# An antibody Fv against a bacterial STAS domain-containing protein

## The starting design

The starting design was an antibody Fv modelled against a bacterial STAS domain-containing protein. All structures and outcomes here are computed predictions, and none comes from an assay.

Target: MRAAMPEYYEIKIMGHLDLHWSDWFAGMKLTHLEGDETLLAGTLPDQAALHSLLERIRDLNLTLILVNCGSPSTQDADKNNKE

Starting design: VH: DVQLQESGPSLVKPSQTLSLTCSVTGDTRGFYFGSWIRKFPGNRLEYMGYVTLLGYPGYNPSLKSRISITRDTSKNQYYLDLNSVTTEDTATYYCANDDLDYWGQGTLVTVSA VL: DIVLTQSPATLSVTPGNSVSLSCRASQSVSDELHWYQQKSHESPRLLIKYASESLSGIPSRFSGSGSGTDFTLSINSVETEDFGMYFCQQEYTSPYTFGGGTKLEIK

Backbone model:
């Protein structure tokens, strides 16, 4: 039951991605950040969806910087929530 | 649809901190960032920065030493703190969603001795 | 920062005529350029996104074109409710920047 619940992710990559490519990235919202980075933000339904997205990032030769997962809470950012 | 509303003081003295609140109501699904934008006298707009749902902020480098943007998800609010203000910080302040297609009404903040 | 230069600064037009507003970027922003309208005492209103993408609820007389560094907002047959400020905004690189605006006013 718990493994089937959607989780919210913020995924940061190196690179300047076309903002129109949301569908290629599991419908995640793409946002350009400082320093030629792109943020992907959105909910993913399960771990299989997360791994598929990460595989897509790898297949496009994009450098993965950070993966954060969590409920939308202002004080519970987990420093160890990489990858 | 989402609705945004700015609140805070309309007058701030030089050297003080300008503190504003954006209250978010309505359908907040897909509201992943909160942004702050200001409009100076003379119609110049400046993007100030954002805060993500997980609390990651990003700031315009021109403000980086003075600005803090934070959020409280339990209240559906996010906040702007701008330190050490001068009369040049007099502007109308807007909050907006991540796509900048939903904006608050704006609040005029005057910095005057 | 990417500088967006809008011209003209003021555009006087008789209702019923058509106008074009220019936005030039200091470097390429691809098609990541958006147009906003702001009337007196109102918040900005998104008119066109991604240079030319039309939006639900925006009159079809508004259209956008361009890519790279040169962009145009066209208003076919200006109506009296169209008078106000028009801004371009880029989201190609952080920080996002806005143009200085074009004031559209009655002739």
């Amino acid at each position: 039951m718990r493994a089937a619940m959607p989780e919210y992710y913020e995924i940061k990559i190196m690179g300047h991605l076309d903002l129109h490519w949301s569908d290629w990235f599991a419908g995640m919202k793409l946002t350009h950040l400082e320093g030629d980075e792109t943020l992907l933000a959105g909910t993913l339904p399960d771990q299989a969806a997360l791994h598929s997205l990460l595989e897509r990032i790898r297949d496009l030769n994009l450098t993965l910087i950070l993966v954060n997962c969590g409920s939308p809470s202002t004080q519970d950012a987990d420093k160890n929530n990489k990858e | 649809d989402v609705q945004l509303q700015e609140s805070g003081p309309s007058l701030v003295k030089p050297s003080q901190t300008l503190s504003l609140t954006c209250s978010v109501t309505g359908d907040t699904r897909g509201f992943y960032f909160g942004s702050w934008i200001r409009k100076f006298p003379g119609n110049r707009l400046e993007y100030m920065g954002y805060v993500t749902l997980l609390g990651y902020p990003g700031y315009n480098p021109s403000l980086k030493s003075r600005i803090s943007i934070t959020r409280d998800t339990s209240k559906n609010q996010y906040y702007l703190d701008l330190n050490s203000v001068t009369t040049e910080d007099t502007a109308t302040y807007y909050c907006a969603n991540d796509d900048l297609d939903y904006w608050g009404q704006g609040t005029l903040v005057t910095v005057s001795a | 920062d990417i500088v967006l230069t809008q011209s003209p600064a003021t555009l006087s037009v008789t209702p019923g005529n058509s106008v074009s507003l220019s936005c030039r970027a200091s470097q390429s922003v691809s098609d990541e350029l958006h147009w906003y309208q702001q009337k007196s005492h109102e918040s900005p209103r998104l008119l066109i996104k991604y240079a030319s993408e039309s939006l639900s609820g925006i009159p079809s007389r508004f259209s956008g074109s361009g890519s790279g560094t040169d962009f145009t907002l066209s208003i076919n047959s200006v109506e009296t409710e169209d008078f106000g400020m028009y801004f371009c905004q880029q989201e190609y690189t952080s920080p996002y920047t806005f143009g200085g605006g074009t004031k559209l006013e009655i002739k």

Numbering runs sequentially along each chain, not by an antibody scheme.

The heavy chain lay across the target's strands. Heavy-chain Y32 packed on target Y8, K29, A41 and G42, heavy-chain T52, L53 and L54 hydrogen-bonded to target E10, and heavy-chain D98 and D99 formed salt bridges with target K29. The light chain met target H16, L19, H20, H32 and E34. Each variant was built from, and compared with, the best design so far, the incumbent.

## CDR-H2 and the neighbouring loops

The first variant combined heavy-chain Y56L and light-chain T93I, whose original residues grazed target E10 and H16, respectively. Predicted binding rose, and the variant became the incumbent. The leucine packed on target K12, while the isoleucine still only brushed H16, and light-chain E91 and Y92 lost backbone hydrogen bonds to target H32. Leucine against the aliphatic stem of lysine may have helped, though neither mutation was tested alone.

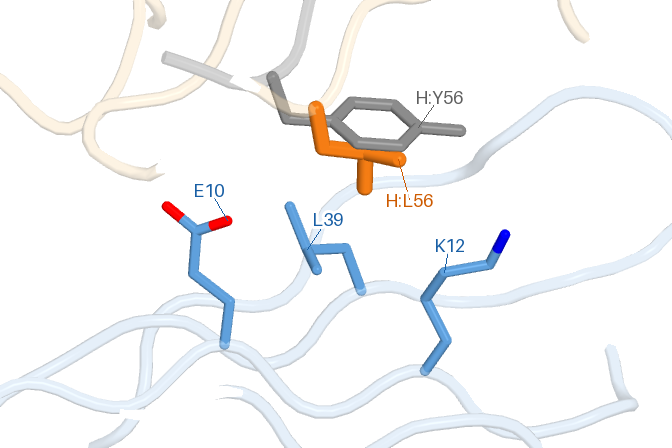
Heavy-chain Y56L with target E10, K12 and L39, showing the old side chain in gray, the new in orange and target residues in blue. Each close-up shows one of several predicted models, with close polar atoms joined by dashes; a bond that most other predictions lack is treated as absent in the text.

Heavy-chain L54H came with light-chain Y92S and S94R. The leucine had packed on target Y8, E10, N68, C69 and G70, the tyrosine on H16, and the serine on L33 and E34. With these changes, predicted recognition deteriorated sharply. The histidine hydrogen-bonded to the G70 backbone and the arginine to T31 and the H32 backbone, but packing on H16 disappeared. The added polar contacts may not have repaid the cost of shedding water.

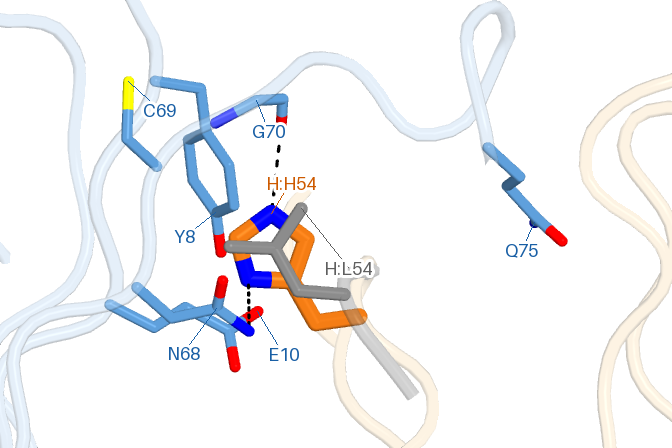
Heavy-chain L54H with target Y8, E10, N68, C69 and G70.

Next came heavy-chain L53F and D99A with light-chain Y50E, replacing residues that touched target Y8, E10 and P72, target K29, and target H20, respectively. The combination was predicted to worsen binding greatly. The pose shifted, the phenylalanine kept Y8 and E10 but not P72, and neither the alanine nor the glutamate held a steady contact. Losing a salt bridge and aromatic packing together probably contributed.

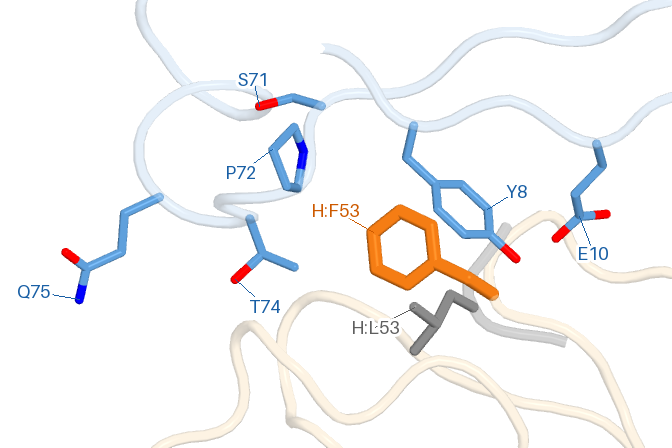
Heavy-chain L53F with target Y8, E10 and P72.

Heavy-chain L53I and D99Q altered the same leucine on target Y8 and P72 and the same aspartate paired with K29. The predicted binding outlook was strongly negative. The isoleucine lost P72, and the glutamine packed on K29 without a salt bridge. Leucine's shape, aspartate's charge or both may have mattered.

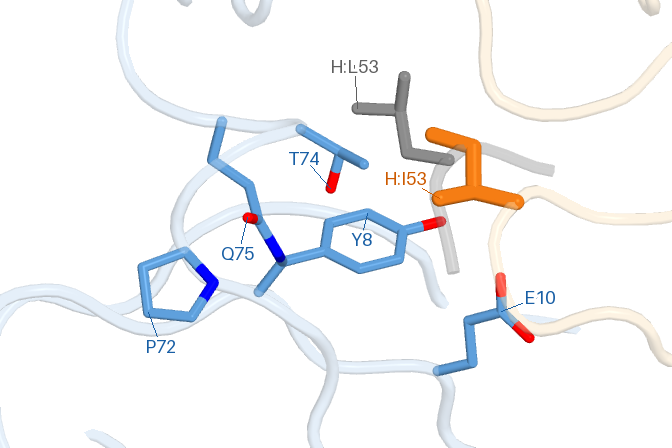
Heavy-chain L53I with target Y8, E10 and P72.

Heavy-chain T52D and L53Y replaced the threonine hydrogen-bonded to target E10 and the adjacent leucine on Y8 and P72. In modelled binding, this variant was severely impaired. No reliable pose emerged, so its contacts were unknown. An aspartate beside E10 would plausibly repel it, and tyrosine may have crowded the site.

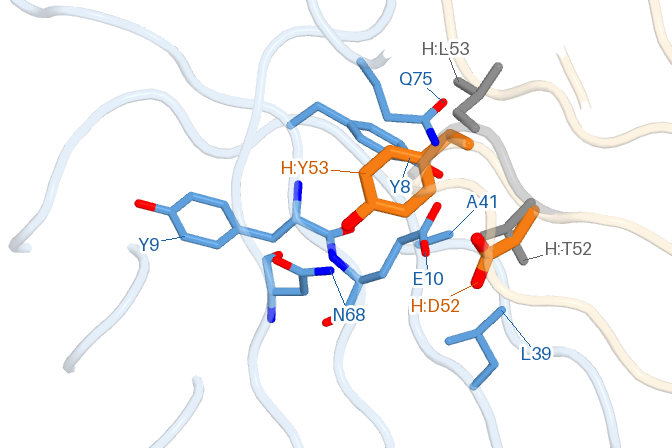
Heavy-chain T52D and L53Y, overlaid on the incumbent's pose, with target Y8, E10 and N68.

Heavy-chain Y32W and L54G changed the tyrosine on target Y8, K29, A41 and G42 and the leucine spanning Y8, E10 and N68 to G70. Predicted binding dropped steeply. In a shifted pose, the tryptophan retained the tyrosine's partners, but the glycine kept only its backbone bond to E10, and heavy-chain L53 lost its own. Removing the leucine likely emptied a packing site and loosened the loop.

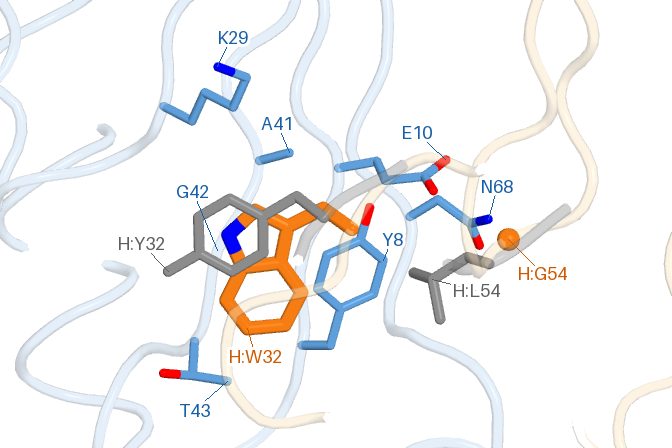
Heavy-chain Y32W and L54G with target Y8, E10, K29, A41, G42 and N68.

## The light-chain loops and heavy-chain strand contacts

Heavy-chain Y59F accompanied light-chain E32Q and Y92K. Heavy-chain Y59 had grazed target E34, the glutamate had touched L19 and H32 near the like-charged D18, and light-chain Y92 had packed on H16. Recognition was predicted to deteriorate markedly. The pose moved, the glutamine only skimmed L19 and H32, the lysine kept just a backbone bond to H16, and light-chain D31 lost target H20. These losses apparently outweighed any relief of charge repulsion.

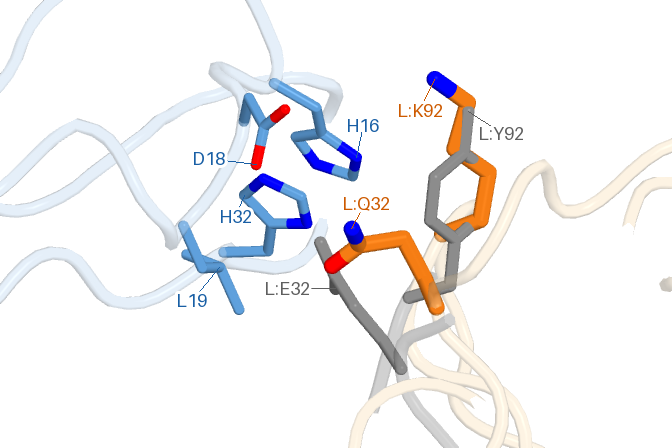
Light-chain E32Q and Y92K with target H16, D18, L19 and H32.

Heavy-chain L54I and D99A replaced the leucine reaching target C69 and G70 and the aspartate bridging to K29. This pair was expected to weaken binding considerably. The isoleucine no longer reached C69 or G70, the alanine had no stable contact, and the light chain lost H20. Isoleucine's earlier branching may have fitted poorly, but the missing salt bridge could equally have been responsible.

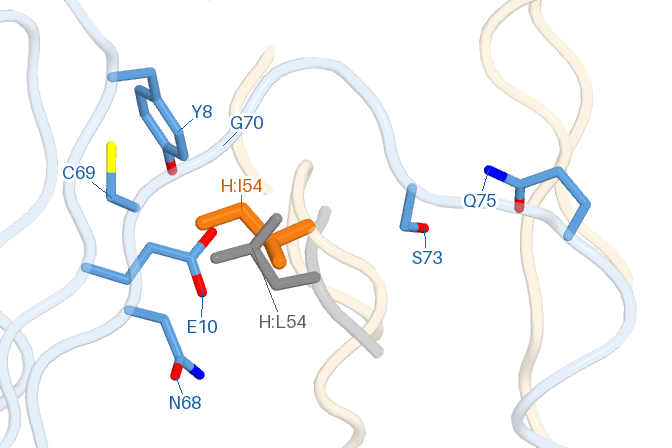
Heavy-chain L54I with target Y8, E10, N68, C69 and G70.

Light-chain V29I and S94Q changed a valine without steady target contact and the serine on target L33 and E34. The computed outlook for binding was positive, and the variant became the incumbent. The pose shifted, and the glutamine packed on L33 and made a backbone-to-backbone hydrogen bond with H32. Light-chain Y92 also engaged H32 and light-chain I93 packed on H16, although light-chain E32 lost H32 and light-chain Y50 lost H20. A closer fit of CDR-L3 may explain the gain, to which the non-contacting V29I could have contributed indirectly.

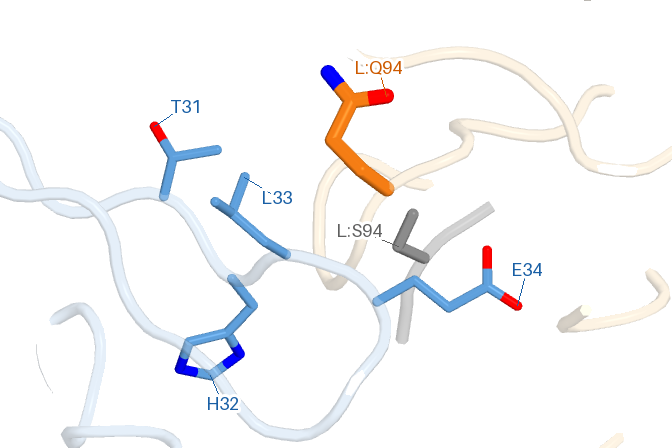
Light-chain S94Q with target T31, H32, L33 and E34.

Heavy-chain F33M, Y50V and L54I replaced light contacts with target K29, T31 and L33, along with the leucine's packing from Y8 to G70. Predicted binding was heavily impaired. The methionine reached L39, the valine grazed L33, and the isoleucine gained a backbone bond to S73 but lost C69. The pose also shifted, drawing heavy-chain Y32 off K29 and A41, which suggested a poorer fit across the strands.

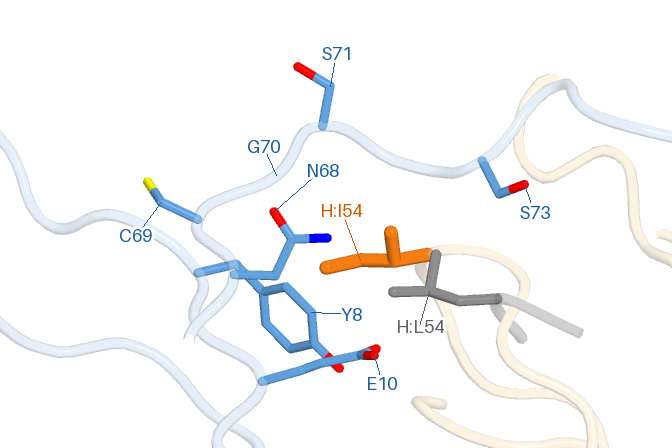
Heavy-chain L54I with target Y8, E10, N68, C69, G70 and S73.

Heavy-chain D98Q and light-chain I93L altered a salt bridge to target K29 and packing on H16, H32 and L33. Computed binding stayed about level, and the incumbent was kept. The glutamine packed on K29, and the leucine retained H32 and L33. Light-chain E91 gained a salt bridge with K29, possibly compensating for the aspartate.

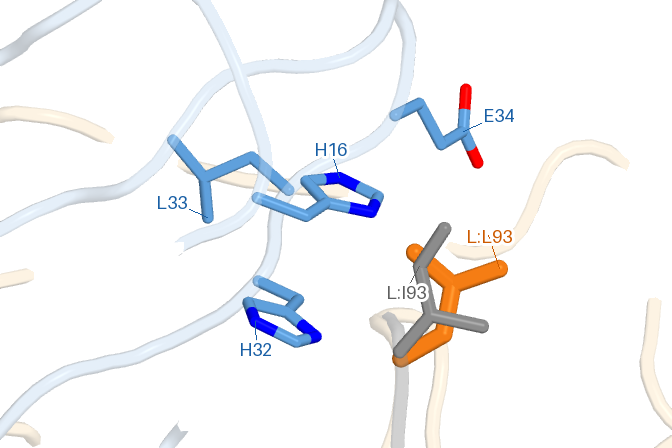
Light-chain I93L with target H16, H32 and L33.

Heavy-chain Y32L and L54G, both at residues packed on target Y8 and nearby strands, joined light-chain I93P, at the isoleucine on H16, H32 and L33. Modelled recognition deteriorated greatly. The new leucine kept only K29 and A41, the glycine only its E10 backbone bond, and the proline nothing steady. The pose shifted and light-chain Q94 lost its bond to target H32. Stripping packing from both chains was the likely cause.

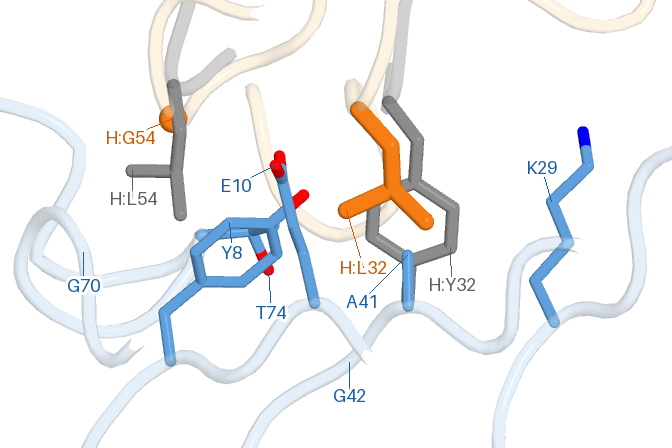
Heavy-chain Y32L and L54G with target Y8, E10, K29, A41, G42 and G70.

## The target's K29 to E34 stretch and the periphery

Heavy-chain R29S, F31S and Y50W replaced two residues without steady target contact and a tyrosine grazing target L33. The set was predicted to improve binding and was carried forward as the incumbent. The tryptophan packed on L33, while neither serine engaged the target. The larger ring probably covered this hydrophobic residue better, though indirect effects of the serines could not be excluded.

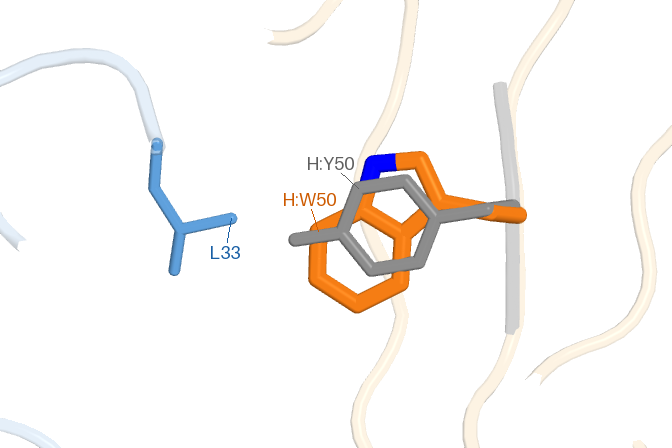
Heavy-chain Y50W with target L33.

Heavy-chain D98N and light-chain P95Y changed an aspartate paired with target K29 and the proline on E34. The predicted outlook was decidedly negative for binding. The asparagine only brushed K29 and T31, the tyrosine stayed on E34, and heavy-chain Y32 and L54 lost K29 and G70, respectively. Light-chain E91 again bridged to K29. Since D98Q had been tolerated, lost charge alone was an unlikely explanation, and removing the proline may have disturbed CDR-L3.

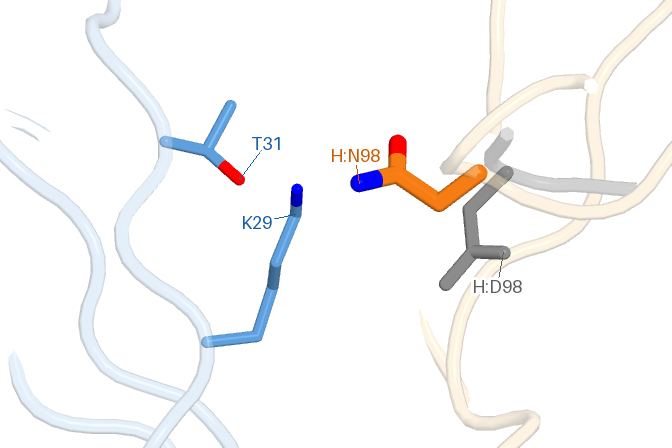
Heavy-chain D98N with target K29 and T31.

Heavy-chain F33R and D98N came with light-chain I93V. The original residues had grazed target T31, bridged to K29, and packed on H16, H32 and L33, respectively. In predicted binding, the variant was badly impaired. The pose shifted, the arginine hydrogen-bonded to T31, the asparagine made no lasting contact, and the valine kept only H32. Reduced packing and a positive charge near K29 were plausible costs.

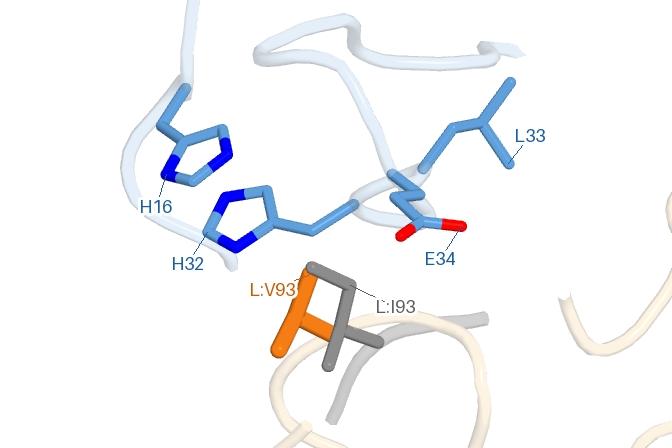
Light-chain I93V with target H16, H32 and L33.

Heavy-chain L56V and light-chain I93L changed a leucine now only skimming target E10, K12 and L39 and the isoleucine on H16, H32 and L33. Predicted binding held roughly steady, leaving the incumbent in place. The valine grazed E10, and the new leucine kept H32 and L33. Heavy-chain L53 lost its E10 bond, and light-chain E91 replaced heavy-chain D98 in bridging to K29. Both mutations preserved aliphatic character, which probably made them tolerable.

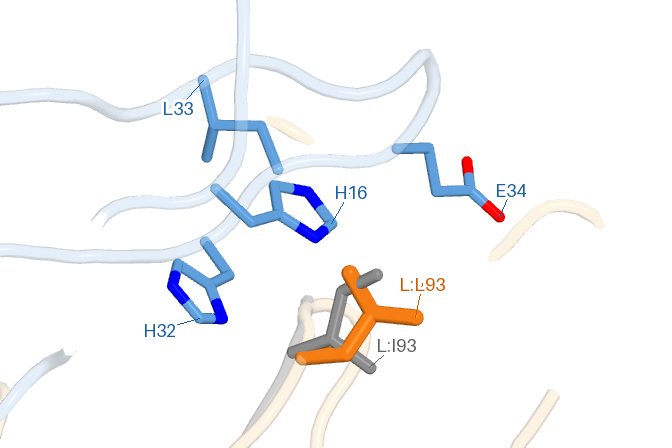
Light-chain I93L with target H16, H32 and L33.

Heavy-chain G26D and light-chain D31L replaced a glycine with no steady contact and the aspartate hydrogen-bonded to target H20. Recognition was predicted to continue essentially unaltered, and the incumbent stood. Neither new residue engaged the target, and heavy-chain D98 lost its salt bridge. Light-chain E32 took over the bond to H20, perhaps offsetting that part of the loss.

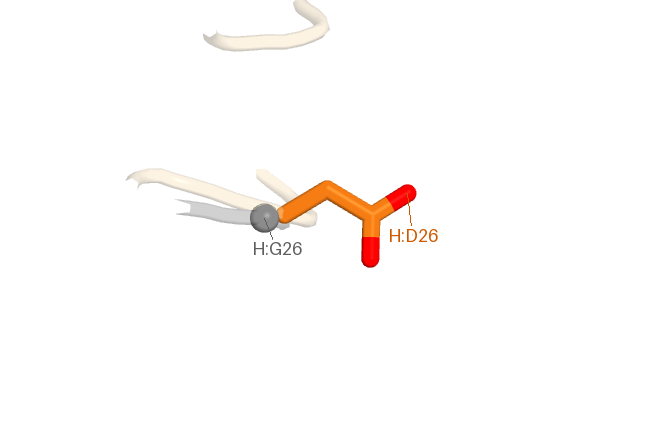
Heavy-chain G26D, with no target residue near enough to be drawn.

Heavy-chain L56P and light-chain Y92F altered the leucine skimming target E10, K12 and L39 and the tyrosine on H32. This pair was predicted to worsen binding. The phenylalanine preserved the tyrosine's contacts, but the proline had no steady ones. The pose shifted, with heavy-chain Y32 losing K29 and A41 and heavy-chain T52 its packing on E10. Proline's backbone constraint may have reshaped CDR-H2.

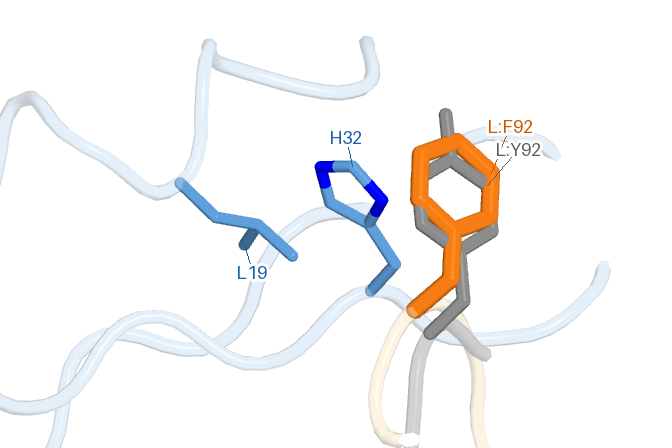
Light-chain Y92F with target L19 and H32.

## The final interface

The best design carried heavy-chain R29S, F31S, Y50W and Y56L and light-chain V29I, T93I and S94Q. It was predicted to bind far better than the starting design, with a confidently modelled interface.

Final design: VH: DVQLQESGPSLVKPSQTLSLTCSVTGDTSGSYFGSWIRKFPGNRLEYMGWVTLLGLPGYNPSLKSRISITRDTSKNQYYLDLNSVTTEDTATYYCANDDLDYWGQGTLVTVSA VL: DIVLTQSPATLSVTPGNSVSLSCRASQSISDELHWYQQKSHESPRLLIKYASESLSGIPSRFSGSGSGTDFTLSINSVETEDFGMYFCQQEYIQPYTFGGGTKLEIK

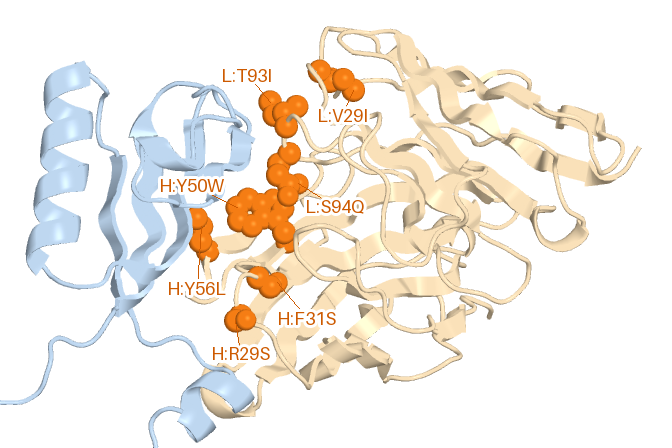
The final complex, with the target in pale blue, the binder in pale orange and side chains differing from the start as orange spheres.

Because mutations always came in groups, the preferences at single positions remained inferences. The predictions favored heavy-chain T52, L53 and L54 for hydrogen bonding to target E10 and packing around Y8 and N68 to G70, with heavy-chain Y32 spanning Y8, K29, A41 and G42. At target K29 they favored an acidic heavy-chain D99, whereas the salt bridge from heavy-chain D98 appeared dispensable. Around target H32 and L33 they favored tryptophan at heavy-chain 50, an aromatic ring at light-chain 92, isoleucine or leucine at light-chain 93 and glutamine at light-chain 94, with light-chain P95 on target E34. Heavy-chain 56 suited leucine or valine.

The predictions disfavored variants that replaced either leucine at heavy-chain 53 and 54, neutralized heavy-chain D99, placed an acid at heavy-chain 52 beside target E10, or introduced proline at heavy-chain 56 or light-chain 93.